A minibinder for a Flavobacteriales site-specific recombinase

How do you hold on to a surface made mostly of hydrocarbon? Our target is a site-specific recombinase from Flavobacteriales, possibly just one domain of it. The site is a largely helical stretch of alanines and larger hydrophobic residues, with charged side chains at its margins. Nonpolar contacts have little directionality, so a binder has to recognize such a surface largely by shape.

The target sequence is: MKNAILMCRVSSEEQAKGYSLNIQKEQLERHCLNNNINIVSCFKEDHSAKDFNRPEFEKFLKSMQRNNGKVDTLLVTSWDRFSRNLTDSLIMIRRLKKLGIEVHAIEQPIDLSIPESKAMLALYLAIPEIDNDRRIN

We start from this 66-residue minibinder: SVAEKFLEIYLAARRDAERRGTGINEEIIEYYWEQNKDYFEEQRSGIDFDRFARLVRMLDAIMRAQ

A model of the two together, with the target as the first chain:
Amino acid sequence: MKNAILMCRVSSEEQAKGYSLNIQKEQLERHCLNNNINIVSCFKEDHSAKDFNRPEFEKFLKSMQRNNGKVDTLLVTSWDRFSRNLTDSLIMIRRLKKLGIEVHAIEQPIDLSIPESKAMLALYLAIPEIDNDRRIN
Amino acid sequence: SVAEKFLEIYLAARRDAERRGTGINEEIIEYYWEQNKDYFEEQRSGIDFDRFARLVRMLDAIMRAQ
């Protein structure tokens, strides 16, 4: 059974539109239930946090480095919940992989075994999710 | 998704450039824009030709750096 950390984040614009961290959390929890994934913890970051809320996330990374933690994956709903910058995303994905942690966006899957994975990540970060009209309409 | 469709278009453009031996150039970018612009309008993606060209060149730079 895989062990997961959930990460939820909203921008100031999304918070003004009434988006909530709890909706993301519920989506991630449902994914974990449907795939027999154990939830270890959930990080919730509001619009005031920089990419990777540094105090709490850095404490998490230090804990994993010291204790060889039992976390297999970090889950977000979409890649812009993880980071908005391609370079920062790639750096952090690499850091987490050294800790044995794979990052997945449940709504924006990337096949990391193919050479196009960086291109796909760049596109997910650059092109807003247009199919969101279901959520707005 | 628009992102997945965009990658498909880019990969087709890259294969075409390889067959021609030219690399991705303005002629190839214009051709693939014309073949696909209606899709981007139908999706209300905010992608016009200038953004399409910038994204194609961004992907090409990323893929060449690997």
């Amino acid at each position: 059974m895989k062990n997961a950390i959930l990460m939820c984040r909203v921008s100031s614009e999304e918070q003004a539109k009434g988006y909530s961290l709890n909706i993301q959390k519920e989506q991630l929890e449902r994914h974990c239930l449907n795939n027999n994934i154990n939830i270890v913890s959930c990080f919730k970051e509001d619009h005031s946090a920089k990419d990777f809320n540094r105090p709490e996330f850095e404490k998490f990374l230090k804990s994993m480095q010291r204790n060889n933690g039992k976390v297999d994956t970090l889950l977000v709903t979409s890649w812009d919940r993880f980071s908005r910058n391609l370079t920062d995303s790639l750096i952090m994905i690499r850091r987490l992989k050294k800790l044995g942690i794979e990052v997945h966006a449940i709504e924006q899957p990337i096949d990391l075994s193919i050479p196009e994975s960086k291109a796909m990540l760049a596109l997910y970060l650059a092109i807003p999710e247009i199919d969101n009209d279901r959520r707005i309409n | 998704s628009v992102a997945e469709k965009f990658l498909e278009i880019y990969l087709a453009a890259r294969r075409d450039a390889e067959r021609r031996g030219t690399g991705i150039n303005e002629e190839i970018i214009e051709y693939y824009w014309e073949q696909n612009k209606d899709y981007f309008e139908e999706q209300r993606s905010g992608i016009d030709f200038d953004r399409f060209a910038r994204l194609v060149r961004m992907l090409d730079a990323i893929m060449r750096a690997q």

The binder's first and third helices lie against the target's A119, M120, L123 and I127, while its R51 and Q66 form hydrogen bonds to the target's backbone. Each step makes one swap in the parent, meaning the best design so far. All structures and effects here come from a predictive model, not from measurement, and real binding may differ.

1. We begin with L59A, in the binder's third helix, where the leucine rests against the target's A119 and L123. Predicted binding is improved, and this becomes the parent. The alanine itself only grazes A119, but its neighbors gain contacts: the binder's L55 and M58 reach the target's L123, and I62 reaches A119. Removing bulk probably lets the whole helix settle more snugly.

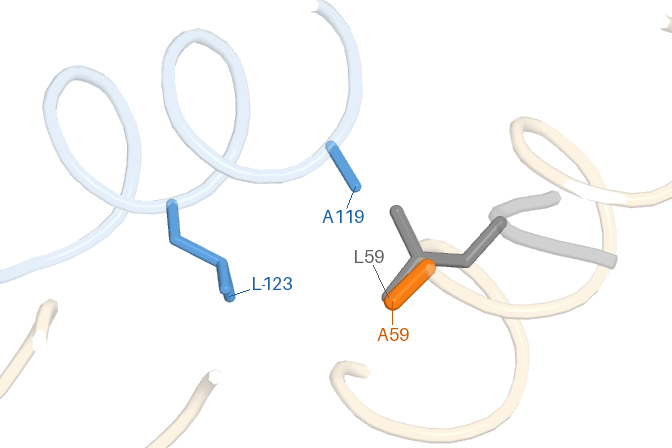
L59A beside the target's A119 and L123, with the old side chain in gray, the new one in orange and target residues in blue. Throughout, dashed lines are the polar contacts of just the one model drawn; the discussion ignores those that don't recur across predictions.

2. A3V changes an alanine in the first helix that touches the target's L123 and Y124. The variant is predicted to bind worse, so the alanine stays. Valine keeps those contacts and adds the target's I127, but the binder's V2 loses I127 and its E4 loses a hydrogen bond to Y124. The branched side chain seems to make room at its neighbors' expense.

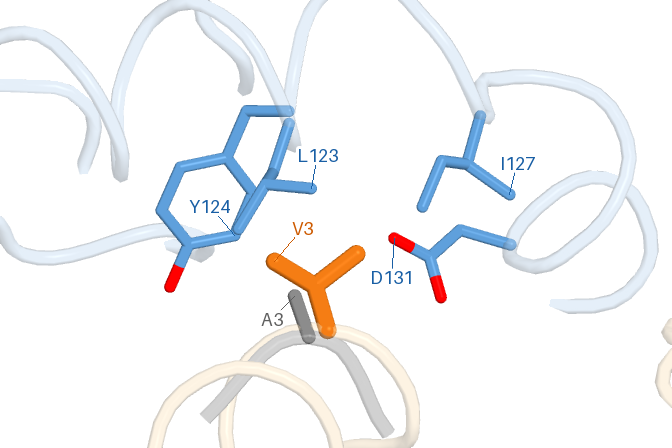
A3V with the target's L123, Y124, I127 and D131.

3. Q66T takes us to the binder's last residue, whose glutamine forms a hydrogen bond to the backbone of the target's P115. The predicted effect is strongly negative, and we keep the parent. The model can no longer place the binder with confidence. Threonine can also donate a hydrogen bond, but it may be too short to make this one.

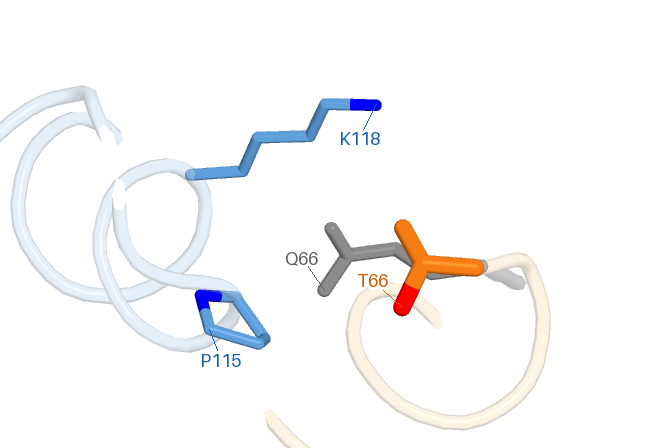
Q66T near the target's P115 and K118.

4. In L11M, the residue being replaced is a first-helix leucine lying against the target's E116. Predicted affinity decreases sharply, and the swap is dropped. Methionine still touches E116, so the contacts do not explain the loss. Conceivably the more flexible side chain supports the helix less well.

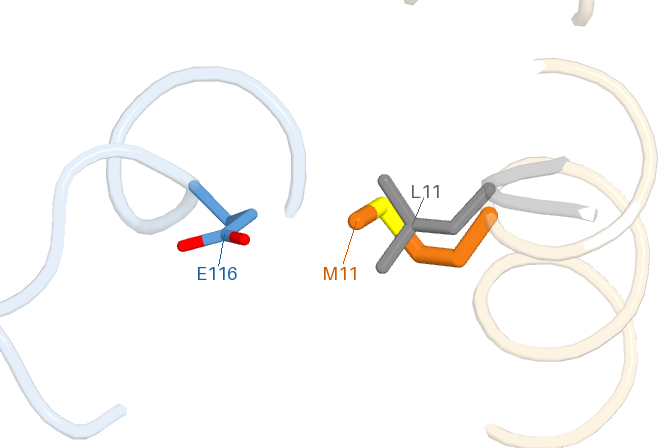
L11M next to the target's E116.

5. R51V replaces a third-helix arginine. In the starting design it has a hydrogen bond to the backbone of the target's A126, though in the parent it only brushes that residue. By the model, the variant is far less likely to bind, and R51 remains. No reliable arrangement of the complex emerges. So light a contact hardly explains this, but valine lacks arginine's reach and polar tip, and is less at home in a helix.

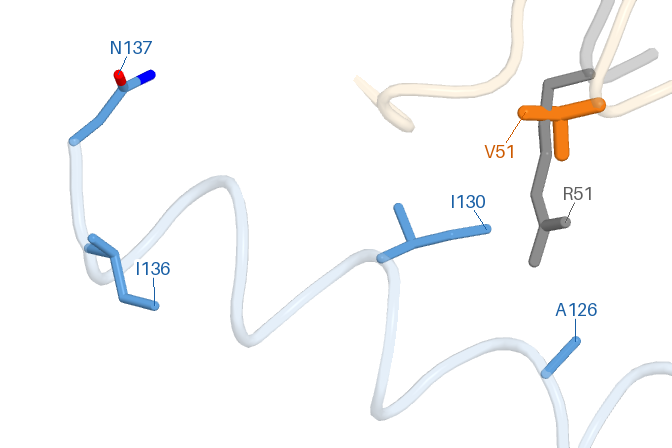
R51V with the target's A126, I130, I136 and N137.

6. Further along that helix is M63R, where the methionine lies across the target's P115, E116 and A119. Predicted binding is greatly reduced, so the parent is kept. The binder's position becomes uncertain. We might imagine arginine pairing with E116, but the swap also brings a charge up against proline and alanine, and the cost of shedding its water there may dominate.

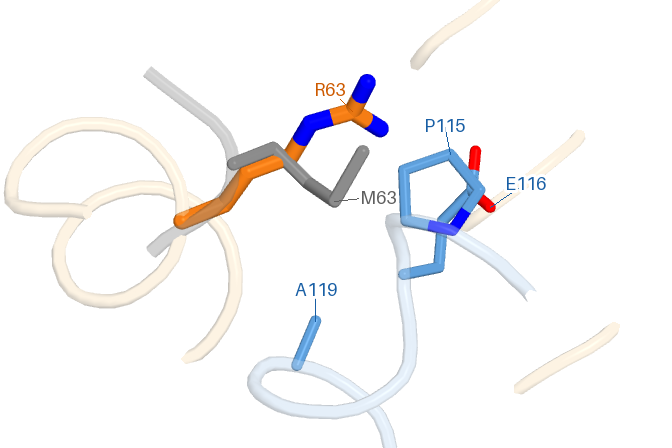
M63R beside the target's P115, E116 and A119.

7. Next door we have I62Y. The isoleucine nestles among the target's L86, K118 and A119. This variant is predicted to bind much worse and is set aside. The model finds no convincing way to dock it. A plausible reading is that a space suited to a compact aliphatic group cannot take a rigid ring with a hydroxyl at its end.

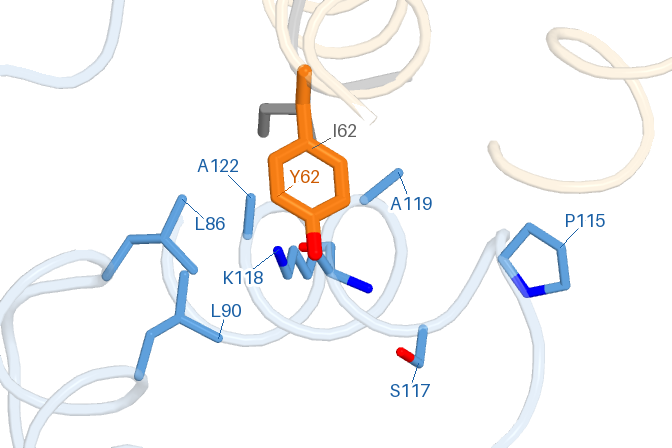
I62Y, laid onto the parent's pose, among the target's L86, K118, A119 and nearby residues.

8. L7V returns us to the first helix, where the leucine contacts the target's M120 and L123. Predicted affinity increases, and we carry the swap forward. The binder shifts, and valine keeps both contacts while adding the target's Y124. The binder's Y10 and A59 now meet L123, and L11 meets M120, although L55 leaves L123 and E4 loses its hydrogen bond to Y124. The shorter side chain apparently allows a seating that engages more of the first helix.

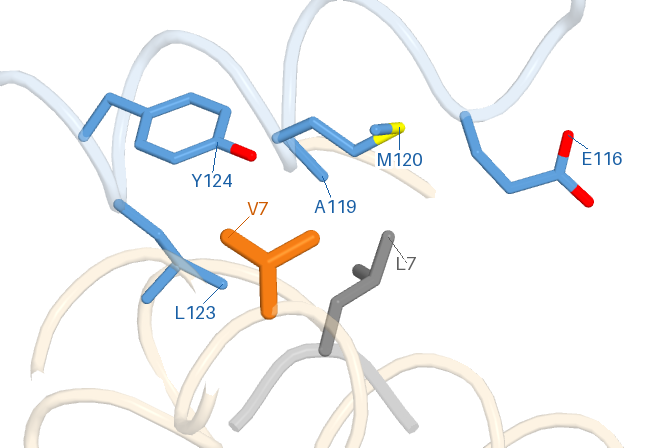
L7V with the target's M120, L123, Y124 and neighboring residues.

9. With A3P we revisit the binder's A3, which in this parent touches the target's Y124 and I127. The predicted effect is negative, and large, so alanine is retained. The model gives no trustworthy placement. Proline is often tolerated in a helix's first turn, so I suspect that its ring, like valine's branch, is too much for this close approach to the target.

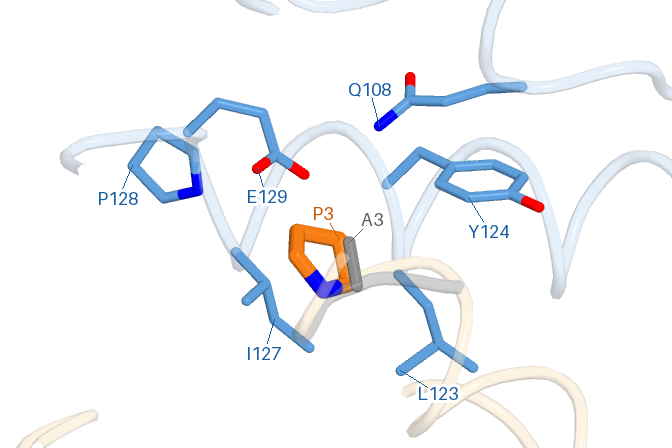
A3P, overlaid on the parent's pose, near the target's L123, Y124, I127 and P128.

10. F6L swaps a first-helix phenylalanine that spans the target's L123 and I127. The model makes binding less likely, and F6 stays. Leucine holds L123 but misses I127, and the binder's L55 loses I127 too. New contacts from the binder's Y10 to A119 and Q66 to K118 do not make up for it. The broad ring probably ties together the hydrophobic cluster around I127.

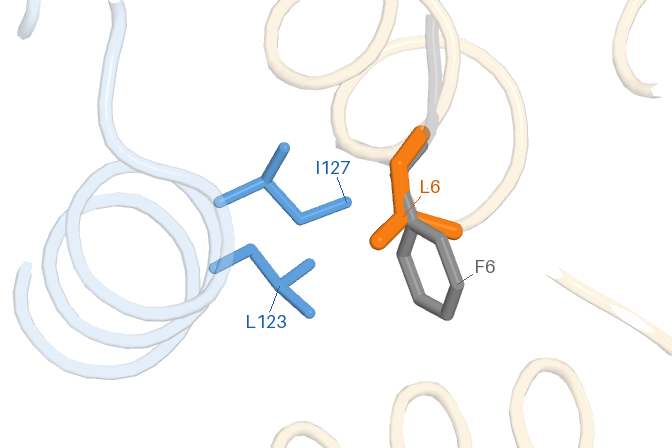
F6L against the target's L123 and I127.

11. Q66T comes up again, now in a parent carrying L59A/L7V. The glutamine still has its hydrogen bond to the backbone of the target's P115. Predicted affinity decreases steeply, and the swap is rejected. Once more the binder has no well-defined position, which suggests that glutamine's reach matters in both seatings.

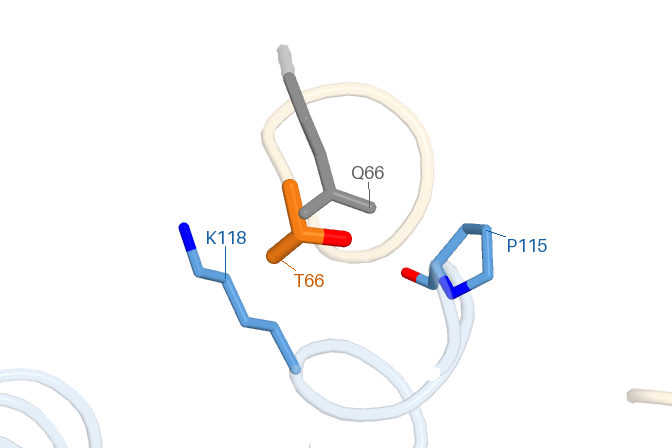
Q66T, superimposed on the parent's pose, near the target's P115 and K118.

12. I62Y is also repeated in this parent, where the isoleucine still contacts the target's L86, K118 and A119. Predicted binding is severely reduced, leaving the parent in place. The modelled complex is again unreliable, so the shift in step 8 does not seem to have opened room for tyrosine.

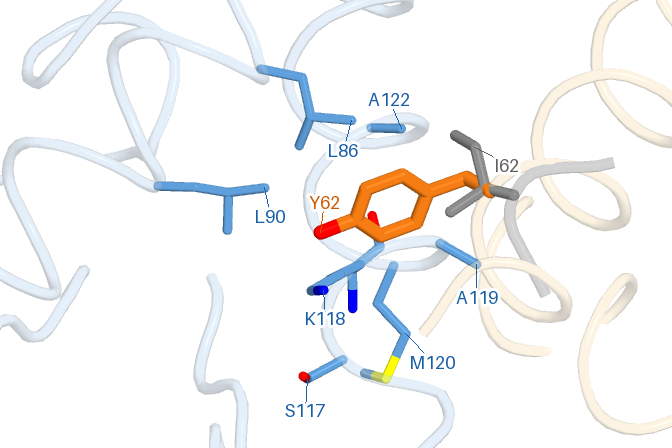
I62Y, laid onto the parent's pose, with the target's L86, K118, A119 and surrounding residues.

13. V7F puts an aromatic ring in place of the valine that touches the target's M120, L123 and Y124. It is predicted to bind worse, and we keep valine. The binder shifts, with phenylalanine holding M120 and L123 but trading Y124 for E116. The binder's A3 regains L123 and E4 its hydrogen bond to Y124, yet Y10 loses L123, and L11 loses both E116 and M120. As with leucine, the larger side chain appears to hold that part of the helix away from the target.

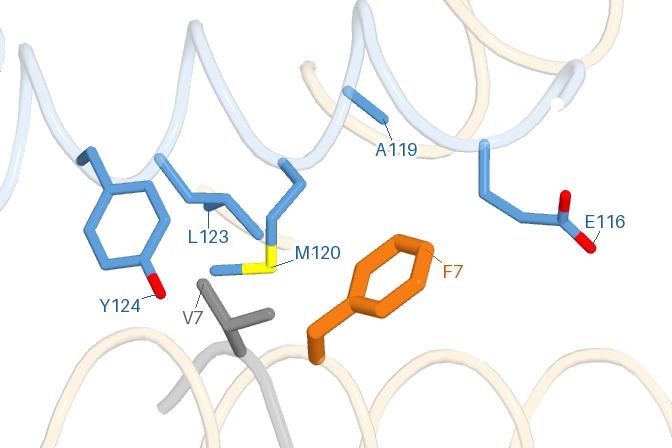
V7F with the target's E116, A119, M120, L123 and Y124.

14. E4V concerns a first-helix glutamate that now only skims the target's E107 and Y124. The predicted effect is positive, and the variant becomes the parent. Valine sits against the target's Q108 and Y124. It likely helps by offering nonpolar surface to the tyrosine ring, and removing a negative charge near E107 may contribute as well. This one swap cannot separate the two effects.

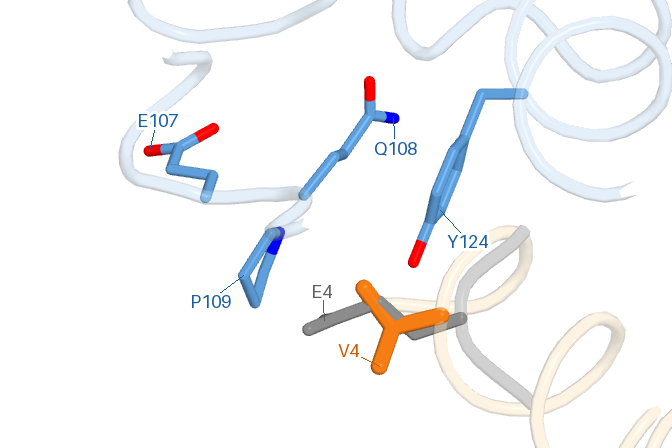
E4V beside the target's E107, Q108, P109 and Y124.

15. R14T replaces a first-helix arginine that forms a salt bridge with the target's E116. Predicted binding is essentially unchanged, and the parent keeps its arginine. Threonine makes no lasting contact with the target, while the binder's Y10 picks up A119. Either that contact compensates, or the salt bridge is worth little, as is common when water competes for both charges.

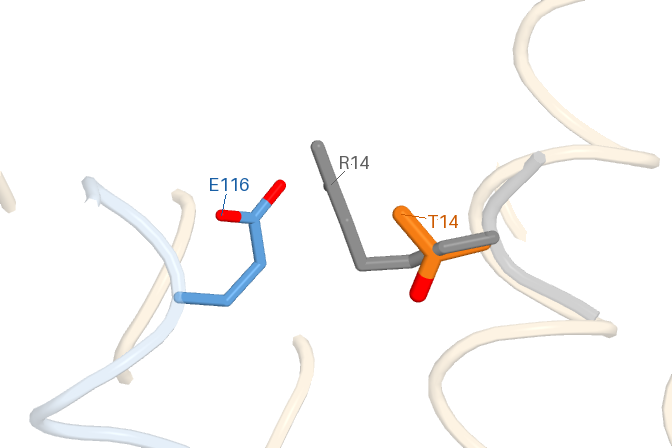
R14T near the target's E116.

16. A3F places phenylalanine where the binder's alanine meets the target's Y124 and I127. The variant is much less likely to bind, by the model, and is not adopted. The prediction fails to settle on a dependable complex. Taken with valine and proline, this suggests that position 3 has little room for more than a methyl group.

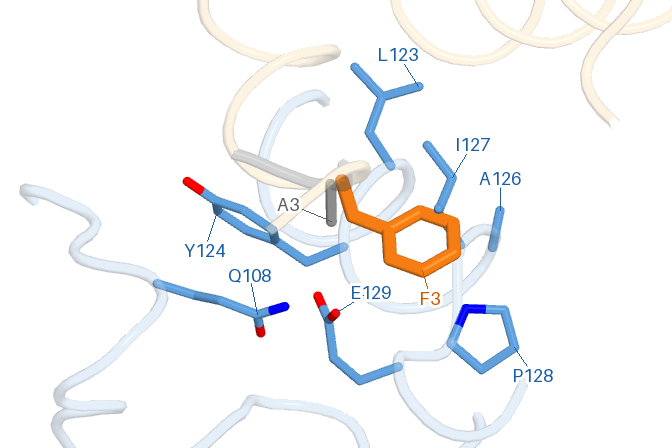
A3F, overlaid on the parent's pose, with the target's L123, Y124, I127 and neighboring residues.

The best design overall is the one from step 14, carrying E4V/L7V/L59A. It is predicted to bind far better than the starting design, and the model is confident of its interface.

Its sequence is: SVAVKFVEIYLAARRDAERRGTGINEEIIEYYWEQNKDYFEEQRSGIDFDRFARLVRMADAIMRAQ

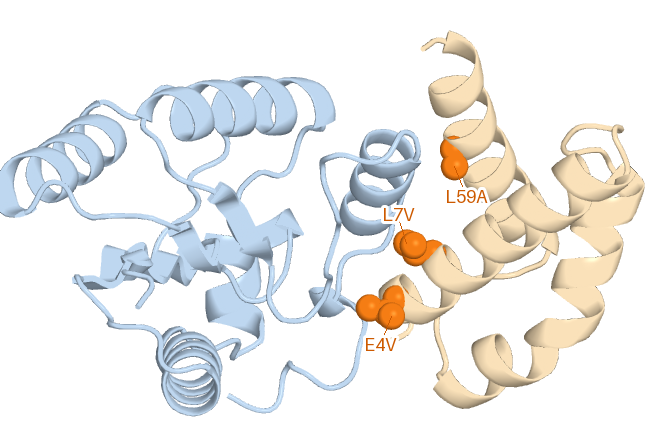
The final complex, with the target in pale blue, the binder in pale orange and the side chains that differ from the start as orange spheres.

So what does this target want? The predictions favor a close hydrophobic fit over its A119, M120, L123, Y124 and I127, made by a pair of helices. Where those helices approach closely, the binder does best with small side chains: alanine at 3 and 59, and valine at 7. Around them, the model prefers phenylalanine at 6 to span L123 and I127, leucine at 11, isoleucine at 62 and methionine at 63. At position 4, next to the target's E107 and Y124, it prefers valine to glutamate.

At the margins, the predictions favor long polar side chains able to reach the target's backbone, with the binder's R51 at A126 and Q66 at P115. The salt bridge from the binder's R14 to the target's E116 looks dispensable. The changes they argue against are added bulk at 3, 7 or 62, arginine at 63, methionine at 11, and shorter side chains at 6, 51 or 66.